# Side-chain replacements in a minibinder against Cystatin-B

Target, Cystatin-B: MQRPGGITPETHNADEKIQQICNKMKPDVQKKSGKNFGTFVAISYKTQCVAGTNYFIKIHVGGNEYIHIRVYEKLACNGGGLELTSIQHPKTHQDPIVFF

Starting binder: SSKEEDEELIFAMLDMIDAIMDGEDSKEPFKKAIREARRVIPYADATTLNIVIYVLKVIRKEGEKKLSKEEKKELEAVIKLAKEKLEERKREQ

Predicted complex (target, then binder):
């Protein structure tokens, strides 16, 4: 079987909302990675519907370097807020976003 | 516009942002970003135009202290062009 059945989540282009999420998470990303980033521009993301939303975001961090981060956004009825769940680095422009 | 043309524009704009954030000379990256934007915007679809406007606004924000008066004026003109084309695409739906 060359192509098992399955639907992968759609990749979305970043926008101002996603950039704001990235900006809020930047301190935690820098702490967890041990790096300080000047450039921190969201490029694309995928979502996963849970009790809230998981965002899997590709971020351009300068030169040819990217990172992928996972951020959990709680439903407003559960108090809201954002939590950095994990990061993957380094990444390239060509690396697809995968769930992690 | 083609996928390759869209990518060349995106990379040119990211290179410009990198120059701003690294404190490097941004004159050539700016010229290239504007040239590619003017080439792509006239026939980009709405999805591409939204991305282009988003990244150009990042350049405007991060470049506030670095861009010359002429560069800021040209950047605003390109943003205006992209927004006008986006409205045109919406009317075609």
């Amino acid at each position: 079987m060359q192509r098992p059945g399955g639907i992968t989540p759609e990749t979305h282009n970043a926008d101002e909302k996603i950039q704001q999420i990235c900006n809020k998470m930047k301190p935690d990303v820098q702490k967890k990675s041990g790096k300080n980033f000047g450039t921190f521009v969201a490029i694309s993301y995928k979502t996963q519907c849970v009790a809230g939303t998981n965002y899997f975001i590709k971020i351009h961090v300068g030169g040819n370097e990217y990172i992928h981060i996972r951020v959990y956004e709680k439903l407003a009825c559960n108090g809201g807020g954002l939590e950095l769940t994990s990061i993957q680095h380094p990444k390239t422009h060509q690396d697809p976003i995968v769930f992690f | 516009s083609s996928k390759e043309e869209d990518e060349e524009l995106i990379f040119a704009m990211l290179d410009m942002i990198d120059a701003i954030m690294d404190g490097e000379d941004s004159k050539e990256p700016f010229k290239k970003a504007i040239r590619e934007a003017r080439r792509v915007i006239p026939y980009a679809d709405a999805t591409t135009l939204n991305i282009v406007i988003y990244v150009l606004k990042v350049i405007r924000k991060e470049g506030e202290k670095k861009l010359s008066k002429e560069e800021k004026k040209e950047l605003e003109a390109v943003i205006k062009l992209a927004k006008e084309k986006l409205e045109e695409r919406k009317r075609e739906q």

All structures and outcomes here are computed rather than measured, and real binding may differ.

## Trial 1: I17F

For the I17F variant, the predicted binding affinity declines. In the starting binder, which is the first parent, I17 on helix 1 rests against V41 on a target strand. With phenylalanine there, the binder cannot be placed reliably on the target. Both side chains are hydrophobic, so the ring's bulk is the likely problem.

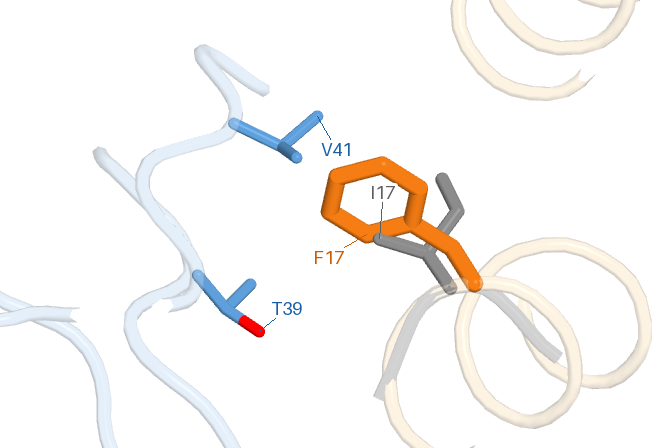
I17F laid onto the parent's pose, with the old side chain in gray, the new one in orange, and target T39 and V41 in blue. Here and below, any dashes link polar atoms that lie close in one sampled model; the text counts only contacts that most of the models share.

## Trial 2: L14E

When L14E is modeled, the complex with the target is destabilized. Binder L14, also on helix 1, lies against target I43 and H60, whereas the variant has no dependable binding arrangement. Burying a carboxylate means stripping away its water, a cost this patch probably cannot repay.

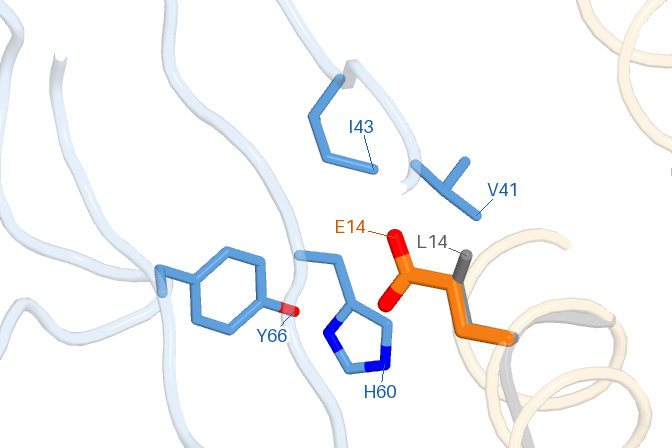
L14E laid onto the parent's pose, near target V41, I43, H60 and Y66.

## Trial 3: Y54I

If the binder is given Y54I, it will likely bind the target about as well as before. On helix 3, Y54 touches target A14, D15, E16 and Q19, and hydrogen-bonds to Q19 and the backbone of A42. Isoleucine keeps contact with D15, E16 and Q19 but forms neither bond.

Elsewhere, binder I17 gains contact with target T39 and binder I51 with target I43, while binder D18 stops packing against target H60. Either the tyrosine's bonds add little or these shifts compensate. The parent keeps Y54.

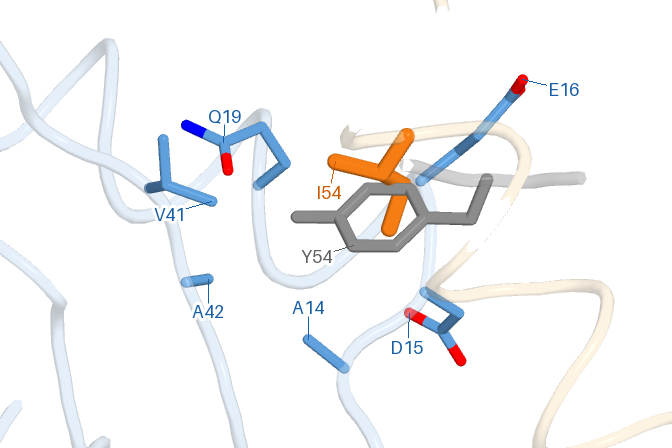
Y54I beside target A14, D15, E16, Q19 and A42.

## Trial 4: L14R

For the L14R variant, the computed affinity falls. Leucine's fit against target I43 and H60 gives way to an uncertain placement of the binder. Since both charges fare poorly, the site seems to need a nonpolar side chain.

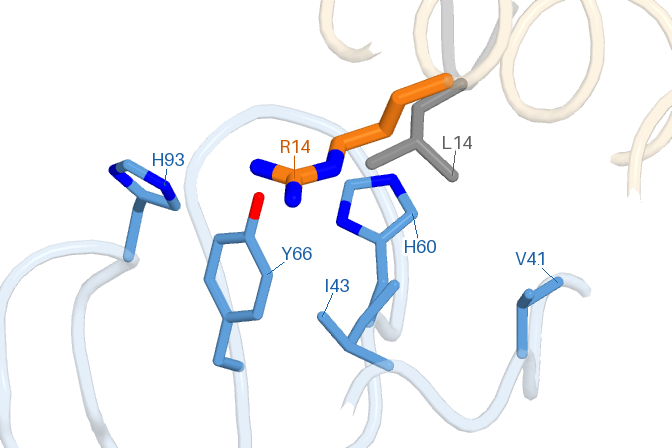
L14R superimposed on the parent's pose, near target I43, H60, Y66 and H93.

## Trial 5: L14G

When L14G is modeled, the complex loses stability. Glycine has no side chain to cover target I43 and H60, and no convincing docked structure emerges. Avoiding charge is apparently not enough: leucine probably contributes both its volume and its preference for a helix.

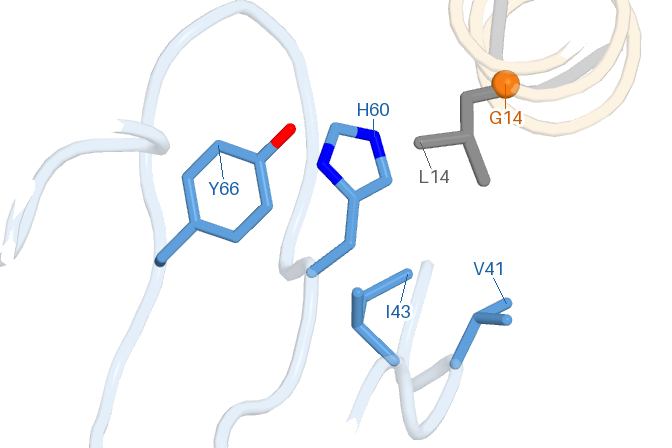
L14G laid onto the parent's pose, with target V41, I43, H60 and Y66.

## Trial 6: I51L

Given I51L, the binder will likely bind the target better. This helix 3 position meets target loop residue N13 both before and after, so the contacts do not explain the gain. Leucine branches farther from the backbone and generally suits helices better, which may help. The I51L variant becomes the parent.

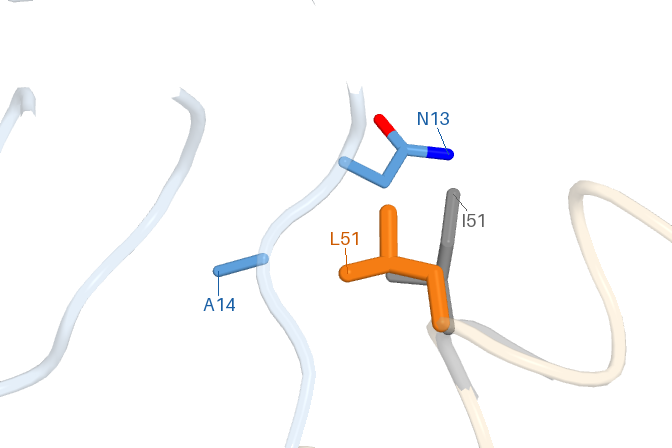
I51L next to target N13 and A14.

## Trial 7: I17V

For the I17V variant, the predicted affinity holds steady. Isoleucine presses against target V41, while the shorter valine only grazes V41 and T39. Binder D18 also regains a hydrogen bond to target T39 that is seen in the starting complex. A slightly smaller side chain appears tolerable, but the parent retains I17.

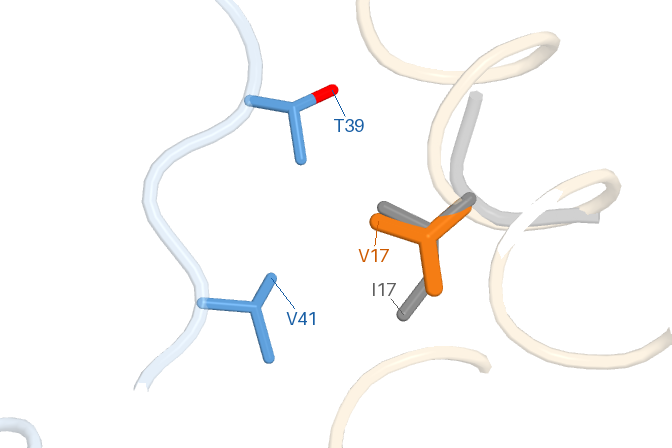
I17V with target T39 and V41.

## Trial 8: F11N

When F11N is modeled, the complex is destabilized. F11 on helix 1 leans against H93 in a target loop, and asparagine finds no lasting partner. The small polar amide probably cannot substitute for the broad face that phenylalanine offers the histidine ring.

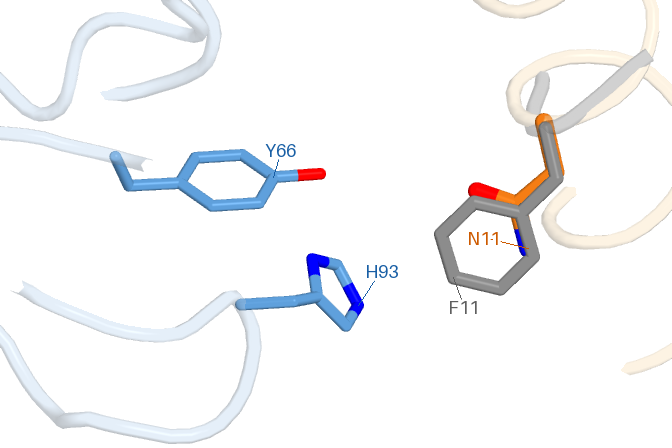
F11N near target Y66 and H93.

## Trial 9: M21V

If the binder is given M21V, it is expected to bind the target far better. M21 on helix 1 lies across target loop residues G38 and T39. Valine touches only G38, and the hydrogen bond from binder D18 to target T39 returns.

A compact side chain may sit more comfortably against glycine, where the target's backbone is exposed. The returning bond is unlikely to be the whole explanation, because it also appears with I17V without a net benefit. M21V joins I51L in the parent.

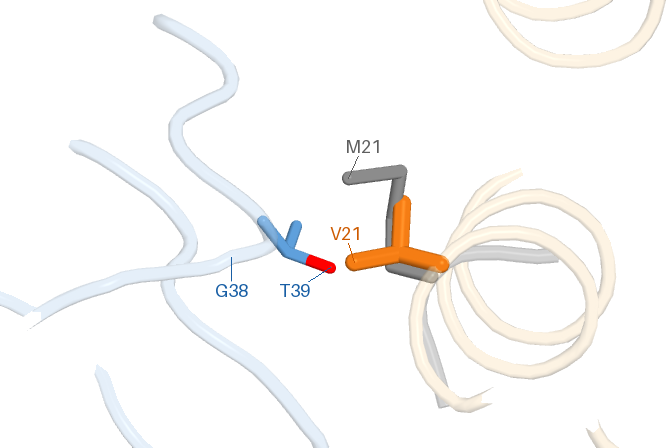
M21V beside target G38 and T39.

## Trial 10: I17W

For the I17W variant, the predicted affinity drops sharply. The parent's I17 fits against target V41, but with tryptophan the binder has no well-defined position. As with phenylalanine, the ring is probably too large for the space between helix 1 and the target.

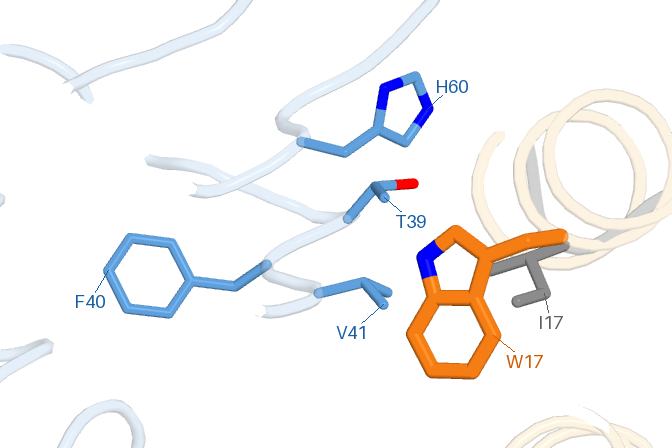
I17W laid onto the parent's pose, among target T39, F40, V41 and H60.

## Trial 11: E7A

When E7A is modeled, the complex becomes less stable. E7 on helix 1 only brushes target H93, and alanine makes no consistent contact. A salt bridge appears between binder K57 and target E16 but does not rescue the variant. So light a contact hardly explains the decline, though glutamate may have a longer-range electrostatic role.

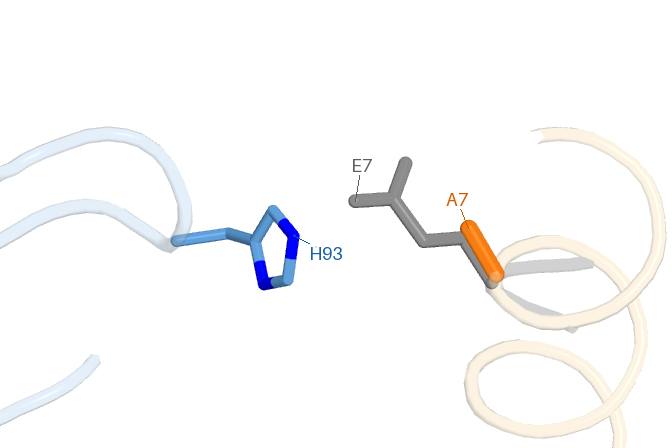
E7A with target H93.

## Trial 12: Y54A

With Y54A, the binder will likely bind the target better. Alanine stays against target D15 and E16, giving up tyrosine's contacts with A14 and Q19 and its hydrogen bonds to Q19 and A42. In exchange, binder L14 reaches target V41, binder T47 makes a backbone hydrogen bond to target N13, and the backbones of binder L51 and target A14 hydrogen-bond to each other.

Removing the ring plausibly lets helix 3 settle closer to the target loop. A residue with many contacts can still keep its neighbors from making better ones. The parent now carries M21V+I51L+Y54A.

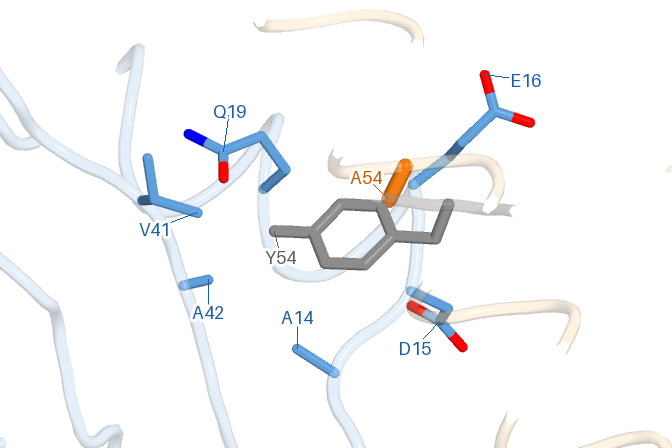
Y54A with target A14, D15, E16, Q19, V41 and A42.

## Trial 13: N50Y

For the N50Y variant, the computed affinity declines steeply. N50 on helix 3 skims target A14 and D15. Tyrosine makes fuller contact, with D15 and E16, but the binder sits differently on the target. The added bulk may force it out of a more favorable arrangement.

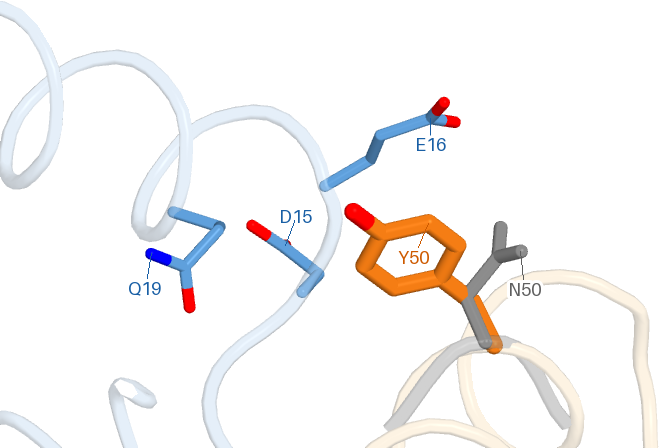
N50Y with the parent laid onto the variant's pose, near target D15, E16 and Q19.

## Trial 14: F11R

Modeling F11R gives a less stable complex. Arginine trades phenylalanine's packing against target H93 for a hydrogen bond to the backbone of target G63. Together with F11N, this suggests that the ring contact is worth more than a polar side chain offers here, perhaps because hydrogen bonds must compete with water.

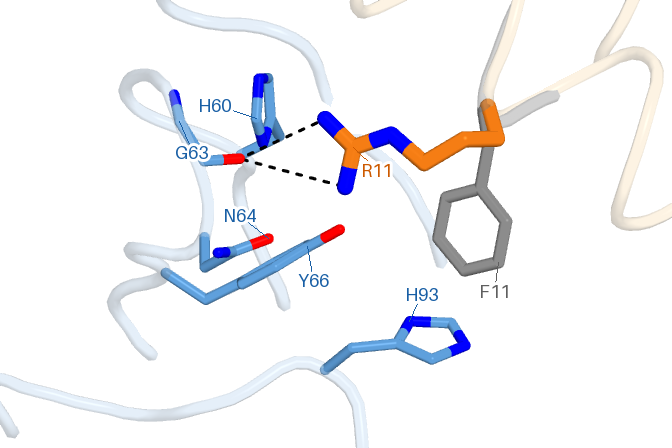
F11R among target H60, G63, N64, Y66 and H93.

## Trial 15: T47N

If the binder is given T47N, it will likely bind much as the parent does. This helix 3 position keeps its backbone hydrogen bond to target N13, and binder N50 gains contact with target D15. A bond involving the backbone may be indifferent to an exchange of small polar side chains. T47 stays in the parent.

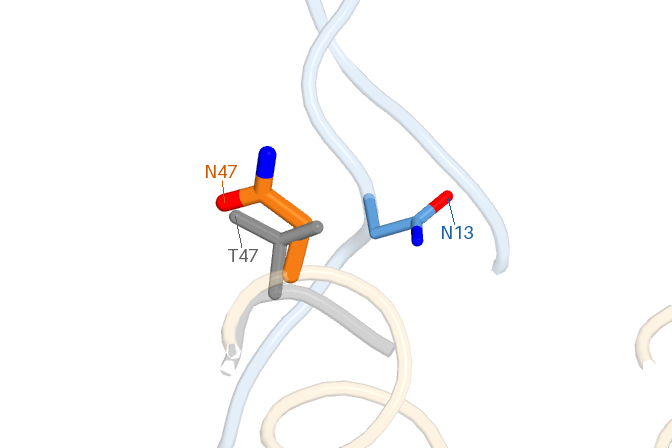
T47N next to target N13.

## Trial 16: K57D

For the K57D variant, the predicted affinity falls a long way. K57 on helix 3 lies against target E16 and forms a salt bridge with it. Aspartate instead puts a negative charge close to that glutamate, so the loss probably reflects attraction turning into repulsion.

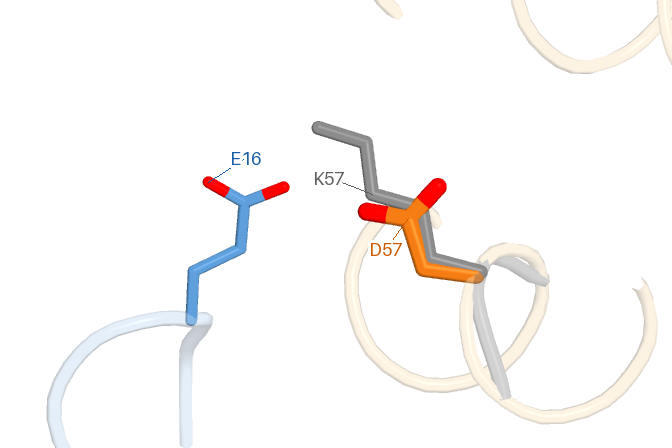
K57D with target E16.

## Trial 17: I17Y

When I17Y is modeled, the complex is strongly destabilized. In this parent, I17 contacts both T39 and V41 of the target, while the variant finds no reliable placement. Tyrosine follows phenylalanine and tryptophan, reinforcing the inference that the site has no room for an aromatic ring.

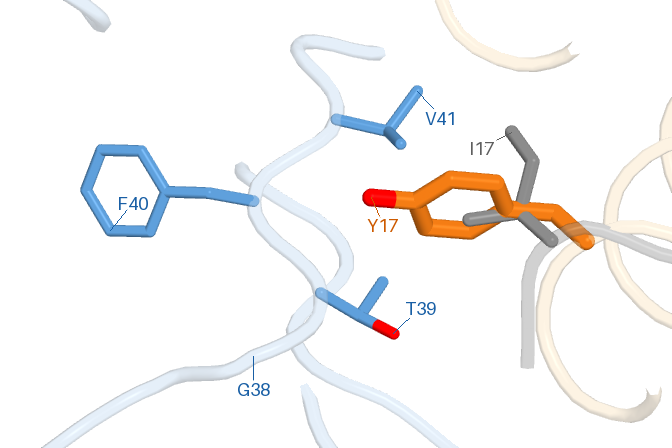
I17Y near target G38, T39, F40 and V41.

## Trial 18: A54I

Given A54I, the binder will likely bind the target far worse. Isoleucine adds target A14 and Q19 to alanine's contacts with D15 and E16, and binder V58 meets target V41. However, binder I17 loses target V41, and binder L51 loses both its packing and its backbone hydrogen bond with target A14.

Isoleucine is roughly equal to tyrosine in trial 3, and alanine outperforms both. Either larger residue probably props helix 3 away from the target loop. The parent keeps A54.

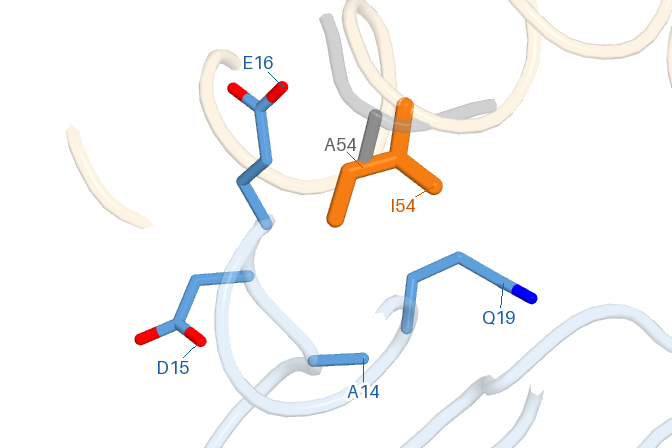
A54I beside target A14, D15, E16 and Q19.

## The final design: M21V+I51L+Y54A

The best design of the series carries M21V+I51L+Y54A. It is predicted to bind far better than the starting binder, and its interface is modeled with confidence.

Final binder: SSKEEDEELIFAMLDMIDAIVDGEDSKEPFKKAIREARRVIPYADATTLNLVIAVLKVIRKEGEKKLSKEEKKELEAVIKLAKEKLEERKREQ

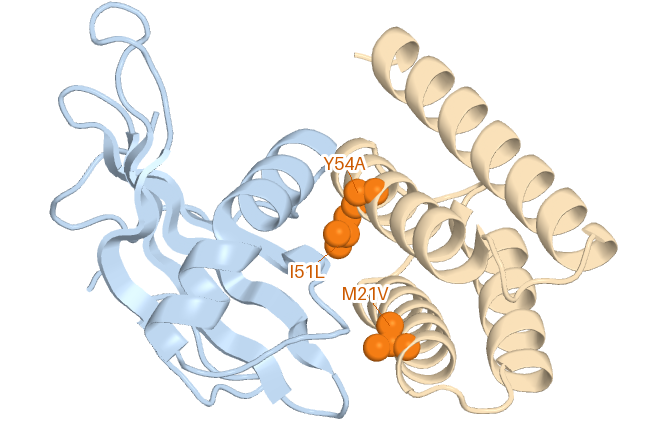
The whole final complex, with the target in pale blue, the binder in pale orange, and the side chains of M21V+I51L+Y54A as orange spheres.

## What Cystatin-B wants from a binder

On helix 1, the predictions favor nonpolar side chains of well-matched size. Binder position 11 prefers phenylalanine against target H93, and position 14 prefers leucine against target V41, I43 and H60. Isoleucine or valine suits position 17 beside target T39 and V41, and a compact valine suits position 21 against target G38. Binder D18 hydrogen-bonds to target T39, H60 and the G63 backbone, although no trial tests its replacement. Binder E7 is also worth keeping despite its slight contact.

On helix 3, the predictions favor a close approach to target N13 through E16. That means leucine at binder position 51, a small alanine at 54, and a positive lysine at 57 to pair with target E16. Threonine or asparagine at 47 preserves the backbone hydrogen bond to target N13. Binder V55 and V58, both untested, complete this face against target V41 and Q19, respectively.

The predictions disfavor polar replacements at binder position 11, charge or glycine at 14, aromatic rings at 17, bulk at 50 or 54, and negative charge at 57. Across these variants, how well both helices sit on the target appears to matter more than how many contacts any one side chain makes.